# Changing a nanobody against Cas8c

The target is the subtype I-C CRISPR-associated protein Cas8c/Csd1 from Lachnospiraceae, possibly a single domain of it: MSLNEESRNRDYLYGRLLAMADRIEYRTFDRDEDGKRVTNAKRYMNAFAQHPYQTWKVLEERIQPYLQKLDIKERNSYNKTLDEIYELFDEKEFTNNDRLEGLYLLGYHSQSYELKYRPKKAEEEKE

The starting binder is a 113-residue nanobody: QVQLQESGGGLVQAGGSLRLSCAASGNSISDDIMGWYRQAPGKEREFVAAIDSAGNTAYADSVKGRFTISRDNAKNTVYLQMNSLKPEDTAVYYCASLYDDYWGQGTQVTVSS

This is the structural model for those sequences.
């Protein structure tokens, strides 16, 4: 599944933000073999779909401590991606708190897939 | 940890219908976003459909109006109803769970002209 890195659709972009919040927190988890830990992104997923702007303000604040726990290389990579997403939003659309429609699901899934299966780029630059 | 098993694939004539099922076990999917993807030979895996816990859905443009994703939380199962099938729909179809970032083994759908 290819991430559409050029989409400016509000719902798609919010889906990407949700995936970023989930990934950042998940990456700090100690190995819990039972998989019992639930990220704030997953905990607030339904509220996020209903009130994306207001819920994102909560999630963005709550992921900051987790972001700071990551090594500097990983933290910088996530911050760069977050900045790229923010740059794609029109300001009016970013503050639009109307419920999300189905395209946020595509943005979430595509961004999550990219983070999990396509994180390596630096390893290929040698040649 | 969730386990996903797809079923319902097969050979069908163009214009026909199939219903795929994705049975989940190990964990409940009721609070998860579930999706269907497909991969044709020599092509990248592509998004087909997704459904969230509130019932909101999204579809790839190529299947809109023909495919319907649904879920039955009591059976811990997600469905893909595929109508008006075309030869270009021929692929292995995969079910996915976002919570566990887990994929099923896939089910083959072949649409003959």

The site is largely helical and includes the target's Lys42, Met45, Asn46, Tyr104, Leu105, Leu106, Tyr108 and His109. Residues are numbered sequentially, without an antibody scheme. All structures and outcomes are computed predictions, untested by experiment. Each round changes the template, the best binder so far.

Round 1. The binder is changed by D31S and I33M in CDR1, where Asp31 grazes the target's Met45 and Ile33 rests against Met45, Leu105 and Tyr108. What follows for predicted binding is no net effect, and the template stays. Both replacements keep the same partners, suggesting that flexible methionine can fill isoleucine's hydrophobic role.

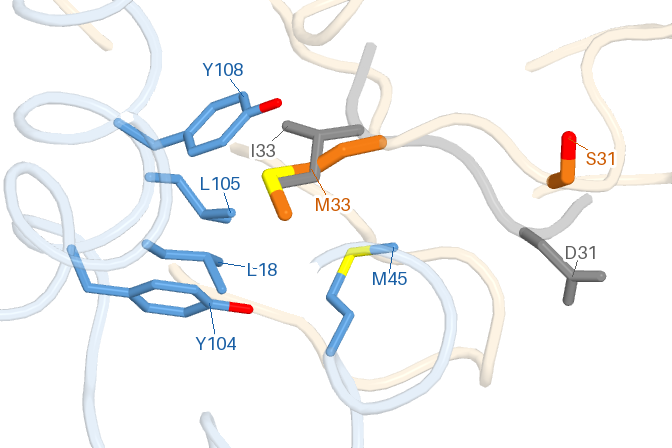
D31S and I33M near target Met45, Leu105 and Tyr108, with old side chains gray, new ones orange and target residues blue. Throughout, dashed lines are the polar contacts of just the one model drawn; the description keeps to bonds found in a majority of the models.

Round 2. CDR2's Ala50 lies against target Leu105, and CDR3's Tyr99 against Lys42. Once A50S and Y99D are introduced, the binder becomes a tighter one in the prediction, and the new template. Ser50 hydrogen-bonds to target His109, which the binder's Phe47 now also touches. Asp99 hydrogen-bonds to target Tyr108 but approaches the like-charged Asp22. The new bonds may help, though neither change can be credited alone.

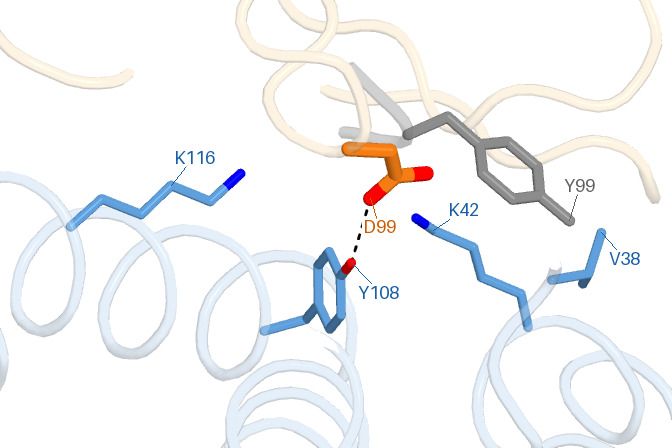
Y99D with target Val38, Lys42, Tyr108 and Lys116.

Round 3. A54L replaces a CDR2 alanine that only brushes target Asn46. Compared with the template, it produces tighter predicted binding and is carried forward. Leucine settles against Asn46, probably covering surface that alanine is too short to reach.

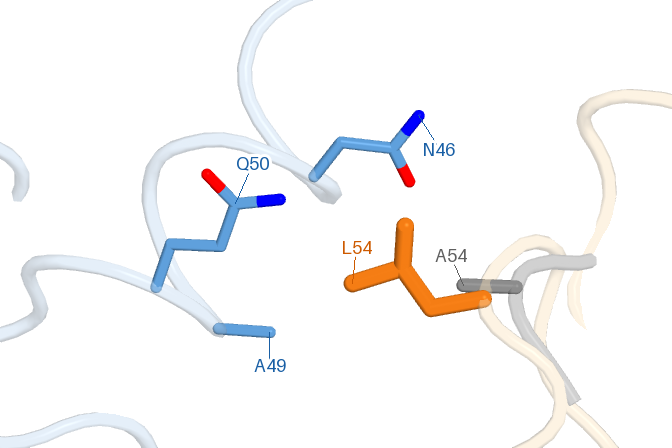
A54L with target Asn46, Ala49 and Gln50.

Round 4. I33Y replaces the isoleucine now touching target Met45, Leu105, Tyr108 and His109. The way I see it, this is a large loss for predicted binding, and it is dropped. No reliable binding arrangement emerges. A rigid, hydroxyl-bearing ring may be too bulky for this space.

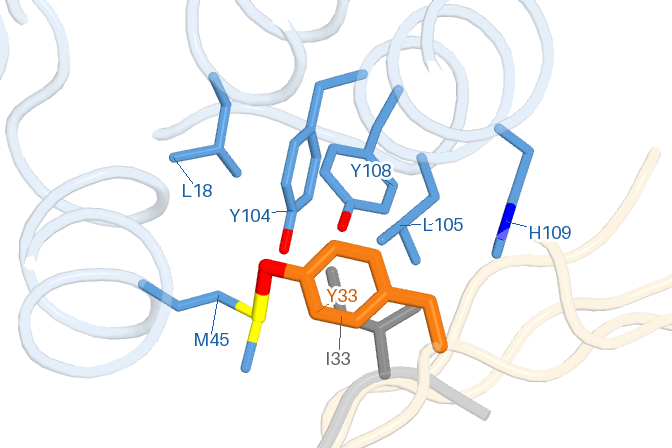
I33Y among target Met45, Leu105, Tyr108 and His109.

Round 5. The binder is changed by I33D, at that same cluster, and L54V, beside target Asn46. What follows for predicted binding is severe impairment, so neither is kept. The model cannot place the binder with confidence. Burying a charge among hydrophobic groups is a likely cost, although shortening residue 54 may contribute.

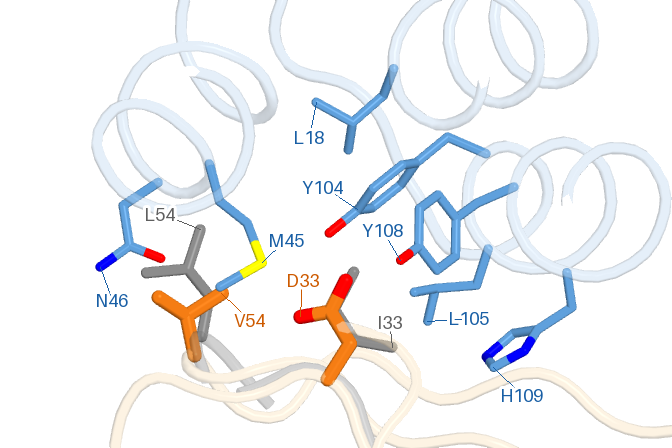
I33D and L54V overlaid on the template's pose, near target Met45, Asn46 and Leu105.

Round 6. CDR1's Asn27 skims target Lys36, while the binder's Ser50 hydrogen-bonds to His109. Once N27H and S50G are introduced, the binder is predicted to be neither tighter nor weaker, and the template stands. His27 lightly touches target Lys42, and Gly50 just reaches Leu105 and His109. The serine's hydrogen bond thus appears dispensable, at least alongside His27.

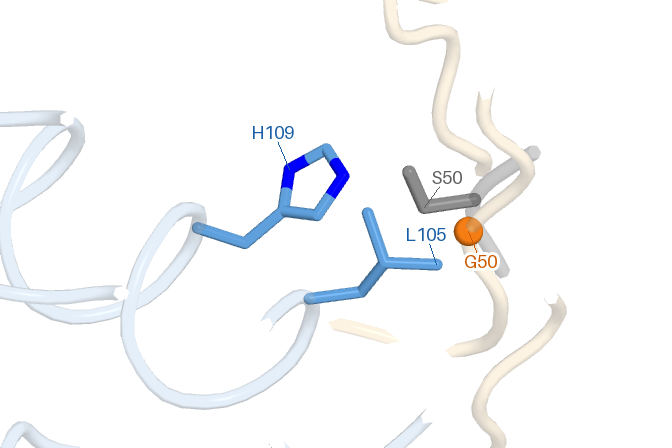
S50G with target Leu105 and His109.

Round 7. D101W replaces a CDR3 aspartate in marginal contact with target Lys116. Compared with the template, it produces much looser predicted binding and is discarded. Yet tryptophan lies against target Ser112, Tyr113, Lys116 and Tyr117, with a backbone hydrogen bond to Lys116. These added contacts do not explain the loss, though removing a negative charge near lysine might matter.

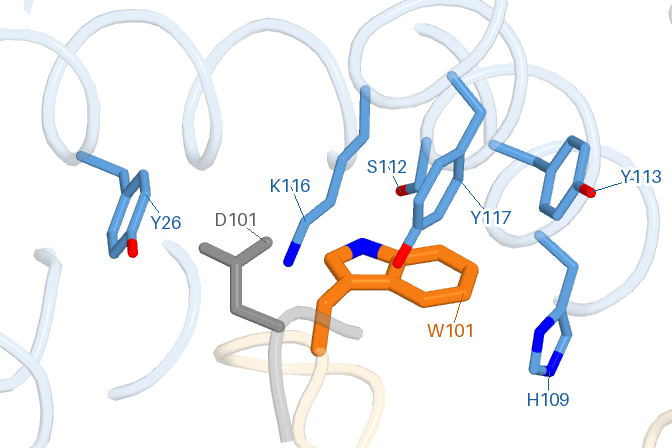
D101W with target Ser112, Tyr113, Lys116 and Tyr117.

Round 8. S50A and S53D replace CDR2 serines that hydrogen-bond to target His109 and Asn46, respectively. I read the pair as a large loss for predicted binding, and the template stays. The complex has no dependable pose. Because position 50 has already accommodated alanine and glycine, suspicion falls on Asp53.

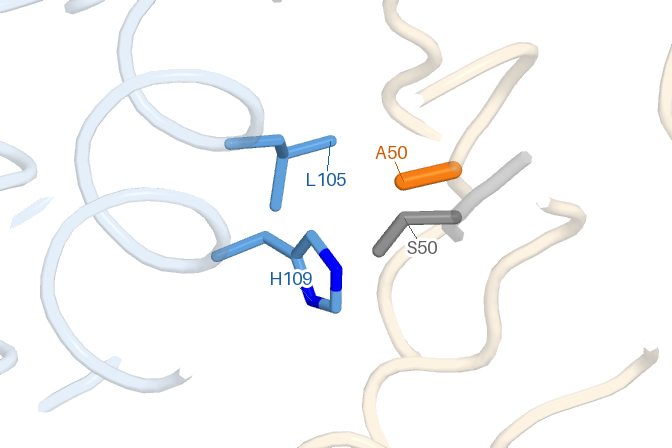
S50A with target Leu105 and His109.

Round 9. The binder is changed by I33F, where isoleucine meets target Met45, Leu105, Tyr108 and His109. What follows for predicted binding is impairment, and the change is dropped. Phenylalanine keeps Met45 and Leu105 but trades the others for Tyr104. The binder's Leu54 shifts to target Ala49 and Arg99, while its Asp32 loses a salt bridge to Lys42. The ring seems to nudge the whole interface, consistent with limited room.

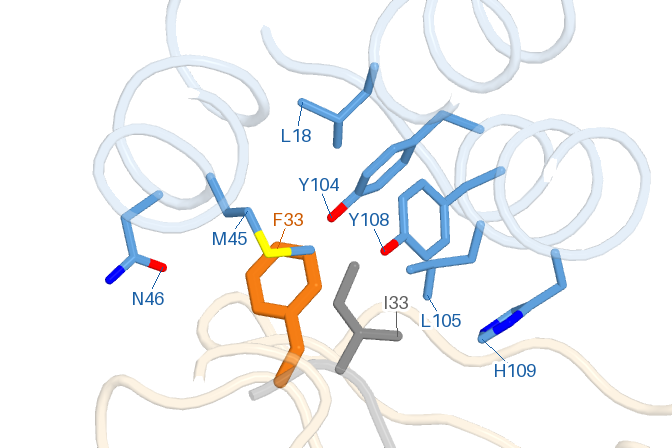
I33F among target Met45, Tyr104, Leu105, Tyr108 and His109.

Round 10. The binder's Ser53 hydrogen-bonds to target Asn46. Once S53R is introduced, the binder becomes weaker in the prediction, so serine stays. Arginine leans on Asn46 without that bond, and the salt bridge from binder Asp32 to Lys42 disappears. A small, neutral hydrogen-bonding group probably fits best.

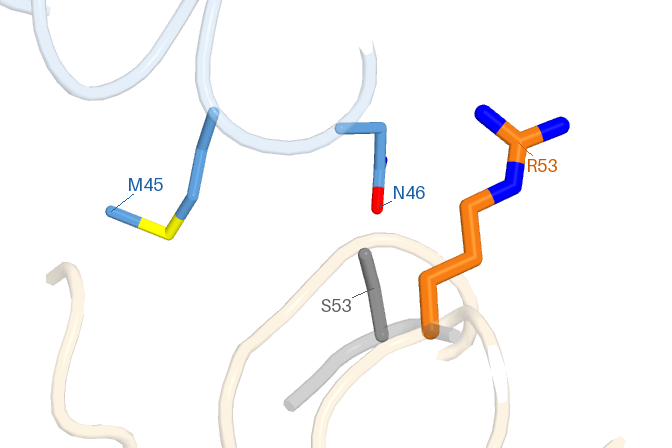
S53R with target Met45 and Asn46.

Round 11. L54D and D101W replace the leucine against target Asn46 and the aspartate near Lys116. Compared with the template, they produce far looser predicted binding and are discarded. The binder's placement becomes uncertain. D101W is already costly alone, so little can be inferred about Asp54.

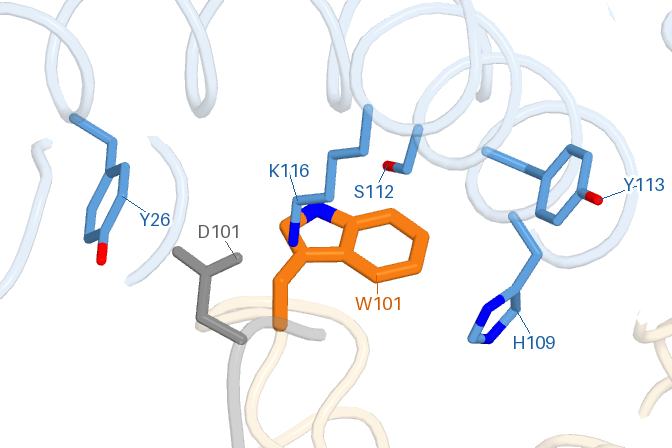
D101W overlaid on the template's pose, near target Ser112, Tyr113 and Lys116.

Round 12. D99L and D101V replace CDR3 aspartates near target Asp22 and Lys116, respectively. The way I see it, this is a major loss for predicted binding, and neither is kept. No convincing pose is found. Any relief of repulsion from Asp22 is apparently outweighed, perhaps by the loss of Asp101.

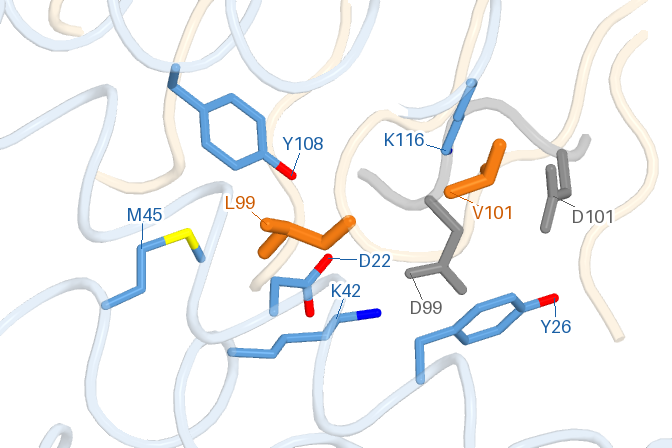
D99L and D101V overlaid on the template's pose, near target Asp22, Lys42 and Lys116.

Round 13. The binder is changed by N27Q, at the fringe near target Lys36, and A58L, where CDR2 rests on Leu105 and Leu106. What follows for predicted binding is severe impairment, leaving the template in place. Gln27 has no lasting partner. Leu58 keeps both leucines, but the binder's Phe47 loses target Leu106 and His109, and its Asp32 loses Lys42. Extra bulk at 58 may wedge the surfaces apart, though that change is not isolated.

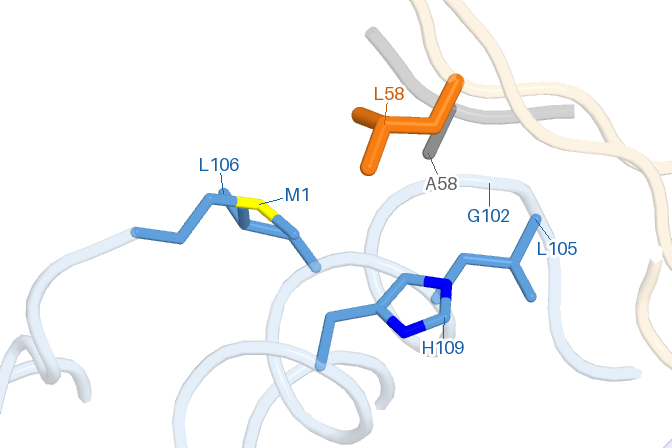
A58L with target Gly102, Leu105, Leu106 and His109.

Round 14. In CDR3, Asp100 grazes target Lys116 and Tyr102 has no consistent partner. Once D100S and Y102D are introduced, the binder is predicted to be much weaker, and both are dropped. Neither replacement holds a target contact, while the binder's Asp32, Ile33 and Ala58 each lose one. The effect may be indirect, through the loop's shape.

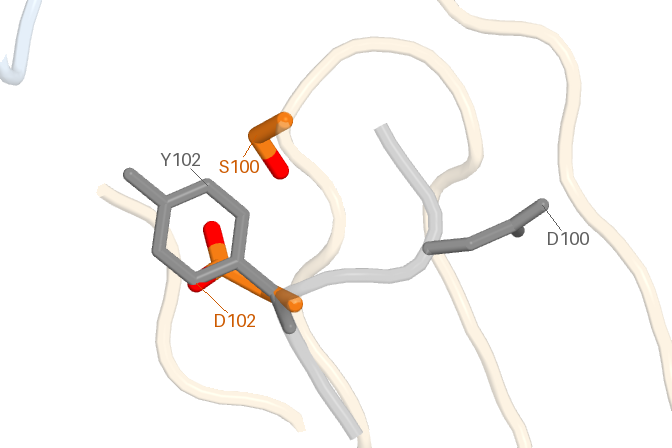
D100S and Y102D, with the old binder overlaid on the new pose and no target residue close enough to draw.

Round 15. I51V and A58E affect CDR2, where Ile51 brushes target Leu105 and Ala58 touches Leu105 and Leu106. Compared with the template, they produce much looser predicted binding and are set aside. The model settles on no trustworthy arrangement. A larger, charged group facing two leucines is the likelier cause, but Val51 cannot be excluded.

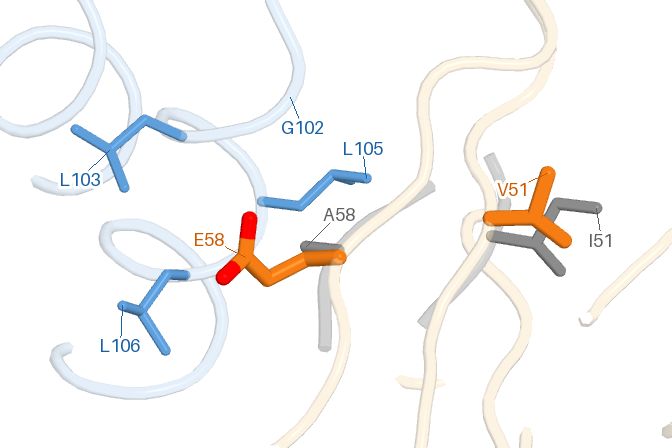
A58E and I51V near target Gly102, Leu105 and Leu106.

Round 16. S53D replaces the serine bonded to target Asn46, and D99Y the aspartate near target Asp22. I take the pair to be a large loss for predicted binding, so the template remains. The pose is unresolved, as in round 8. The shared change, S53D, is the natural suspect.

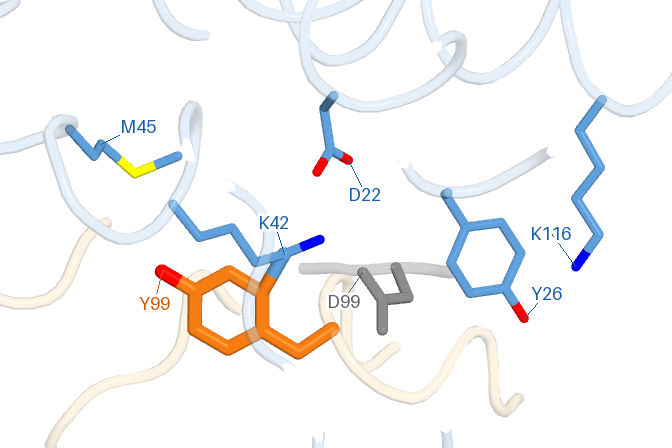
D99Y with target Asp22, Lys42 and Met45.

Round 17. The binder is changed by L54E, where leucine lies against target Asn46. What follows for predicted binding is severe impairment, and leucine is retained. Glutamate hardly reaches Asn46, and the binder's Ala58 loses target Leu106. Position 54 appears to favor nonpolar surface over a carboxylate that prefers water.

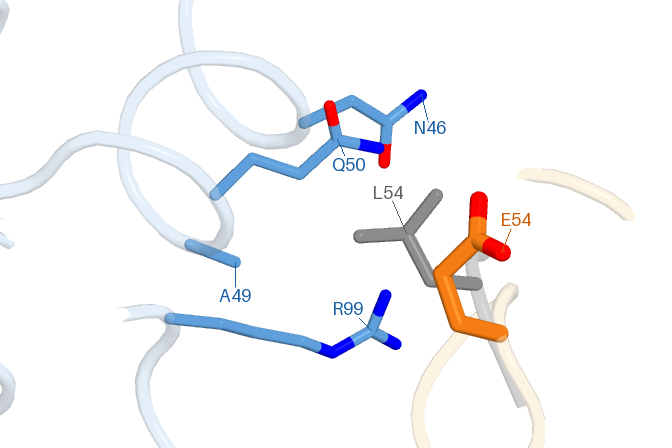
L54E with target Asn46, Ala49, Gln50 and Arg99.

Round 18. In CDR3, Leu98 only skims target Tyr108, and Asp99 sits near target Asp22. Once L98I and D99Y are introduced, the binder becomes much tighter in the prediction and replaces the template. Ile98 fits against target Tyr108 and His109, while Tyr99 spreads over Val38, Lys42 and Met45. The binder's Asp31 backbone gains a hydrogen bond to target Asn46, and its Glu44 one to Tyr113, although its Asp32 salt bridge and two Ile33 contacts are lost. Better packing and relief of charge repulsion plausibly contribute, but their shares are unknown.

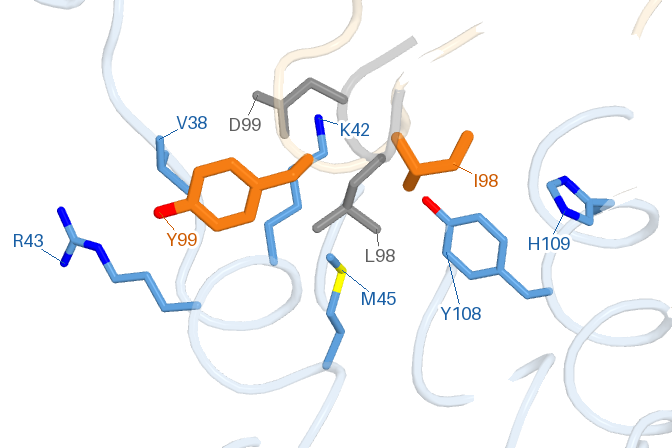
L98I and D99Y near target Val38, Lys42, Met45, Tyr108 and His109, with the old binder overlaid on the new pose.

The best design overall comes from round 18 and carries A50S, A54L and L98I, with the original Tyr99 restored: QVQLQESGGGLVQAGGSLRLSCAASGNSISDDIMGWYRQAPGKEREFVASIDSLGNTAYADSVKGRFTISRDNAKNTVYLQMNSLKPEDTAVYYCASIYDDYWGQGTQVTVSS

Its interface is modelled with confidence, and its predicted binding is far better than the starting binder's.

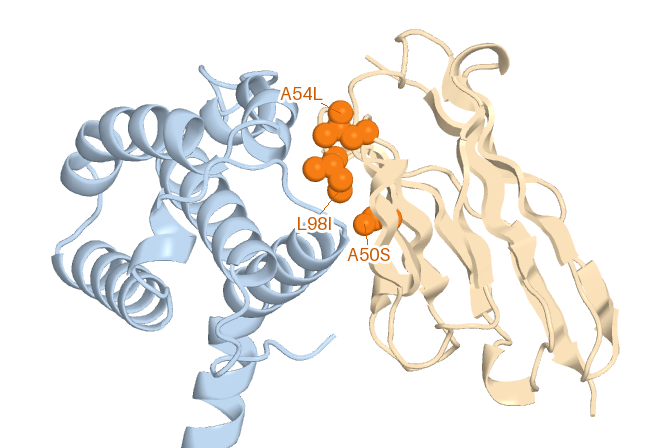
The final complex, with target pale blue, binder pale orange and side chains differing from the start as orange spheres.

The predictions favor closely fitted nonpolar side chains on this target's helices: binder Ile33 against Met45 and Leu105, Ala58 against Leu105 and Leu106, and Leu54 against Ala49 and Gln50. In CDR3 they favor Ile98 on target Tyr108 and His109, paired with aromatic Tyr99 across Val38, Lys42 and Met45. Hydrogen bonds surround this packing, from binder Ser53 to Asn46, Asp52 to Tyr104, and Tyr37 and Ser50 to His109, although small glycine also seems tolerated at 50.

The predictions disfavor aromatic rings at binder position 33, arginine at 53, glutamate at 54 and tryptophan at 101. Paired changes also caution, less certainly, against aspartate at 33 or 53, larger residues at 58, and disturbing Asp100 and Tyr102.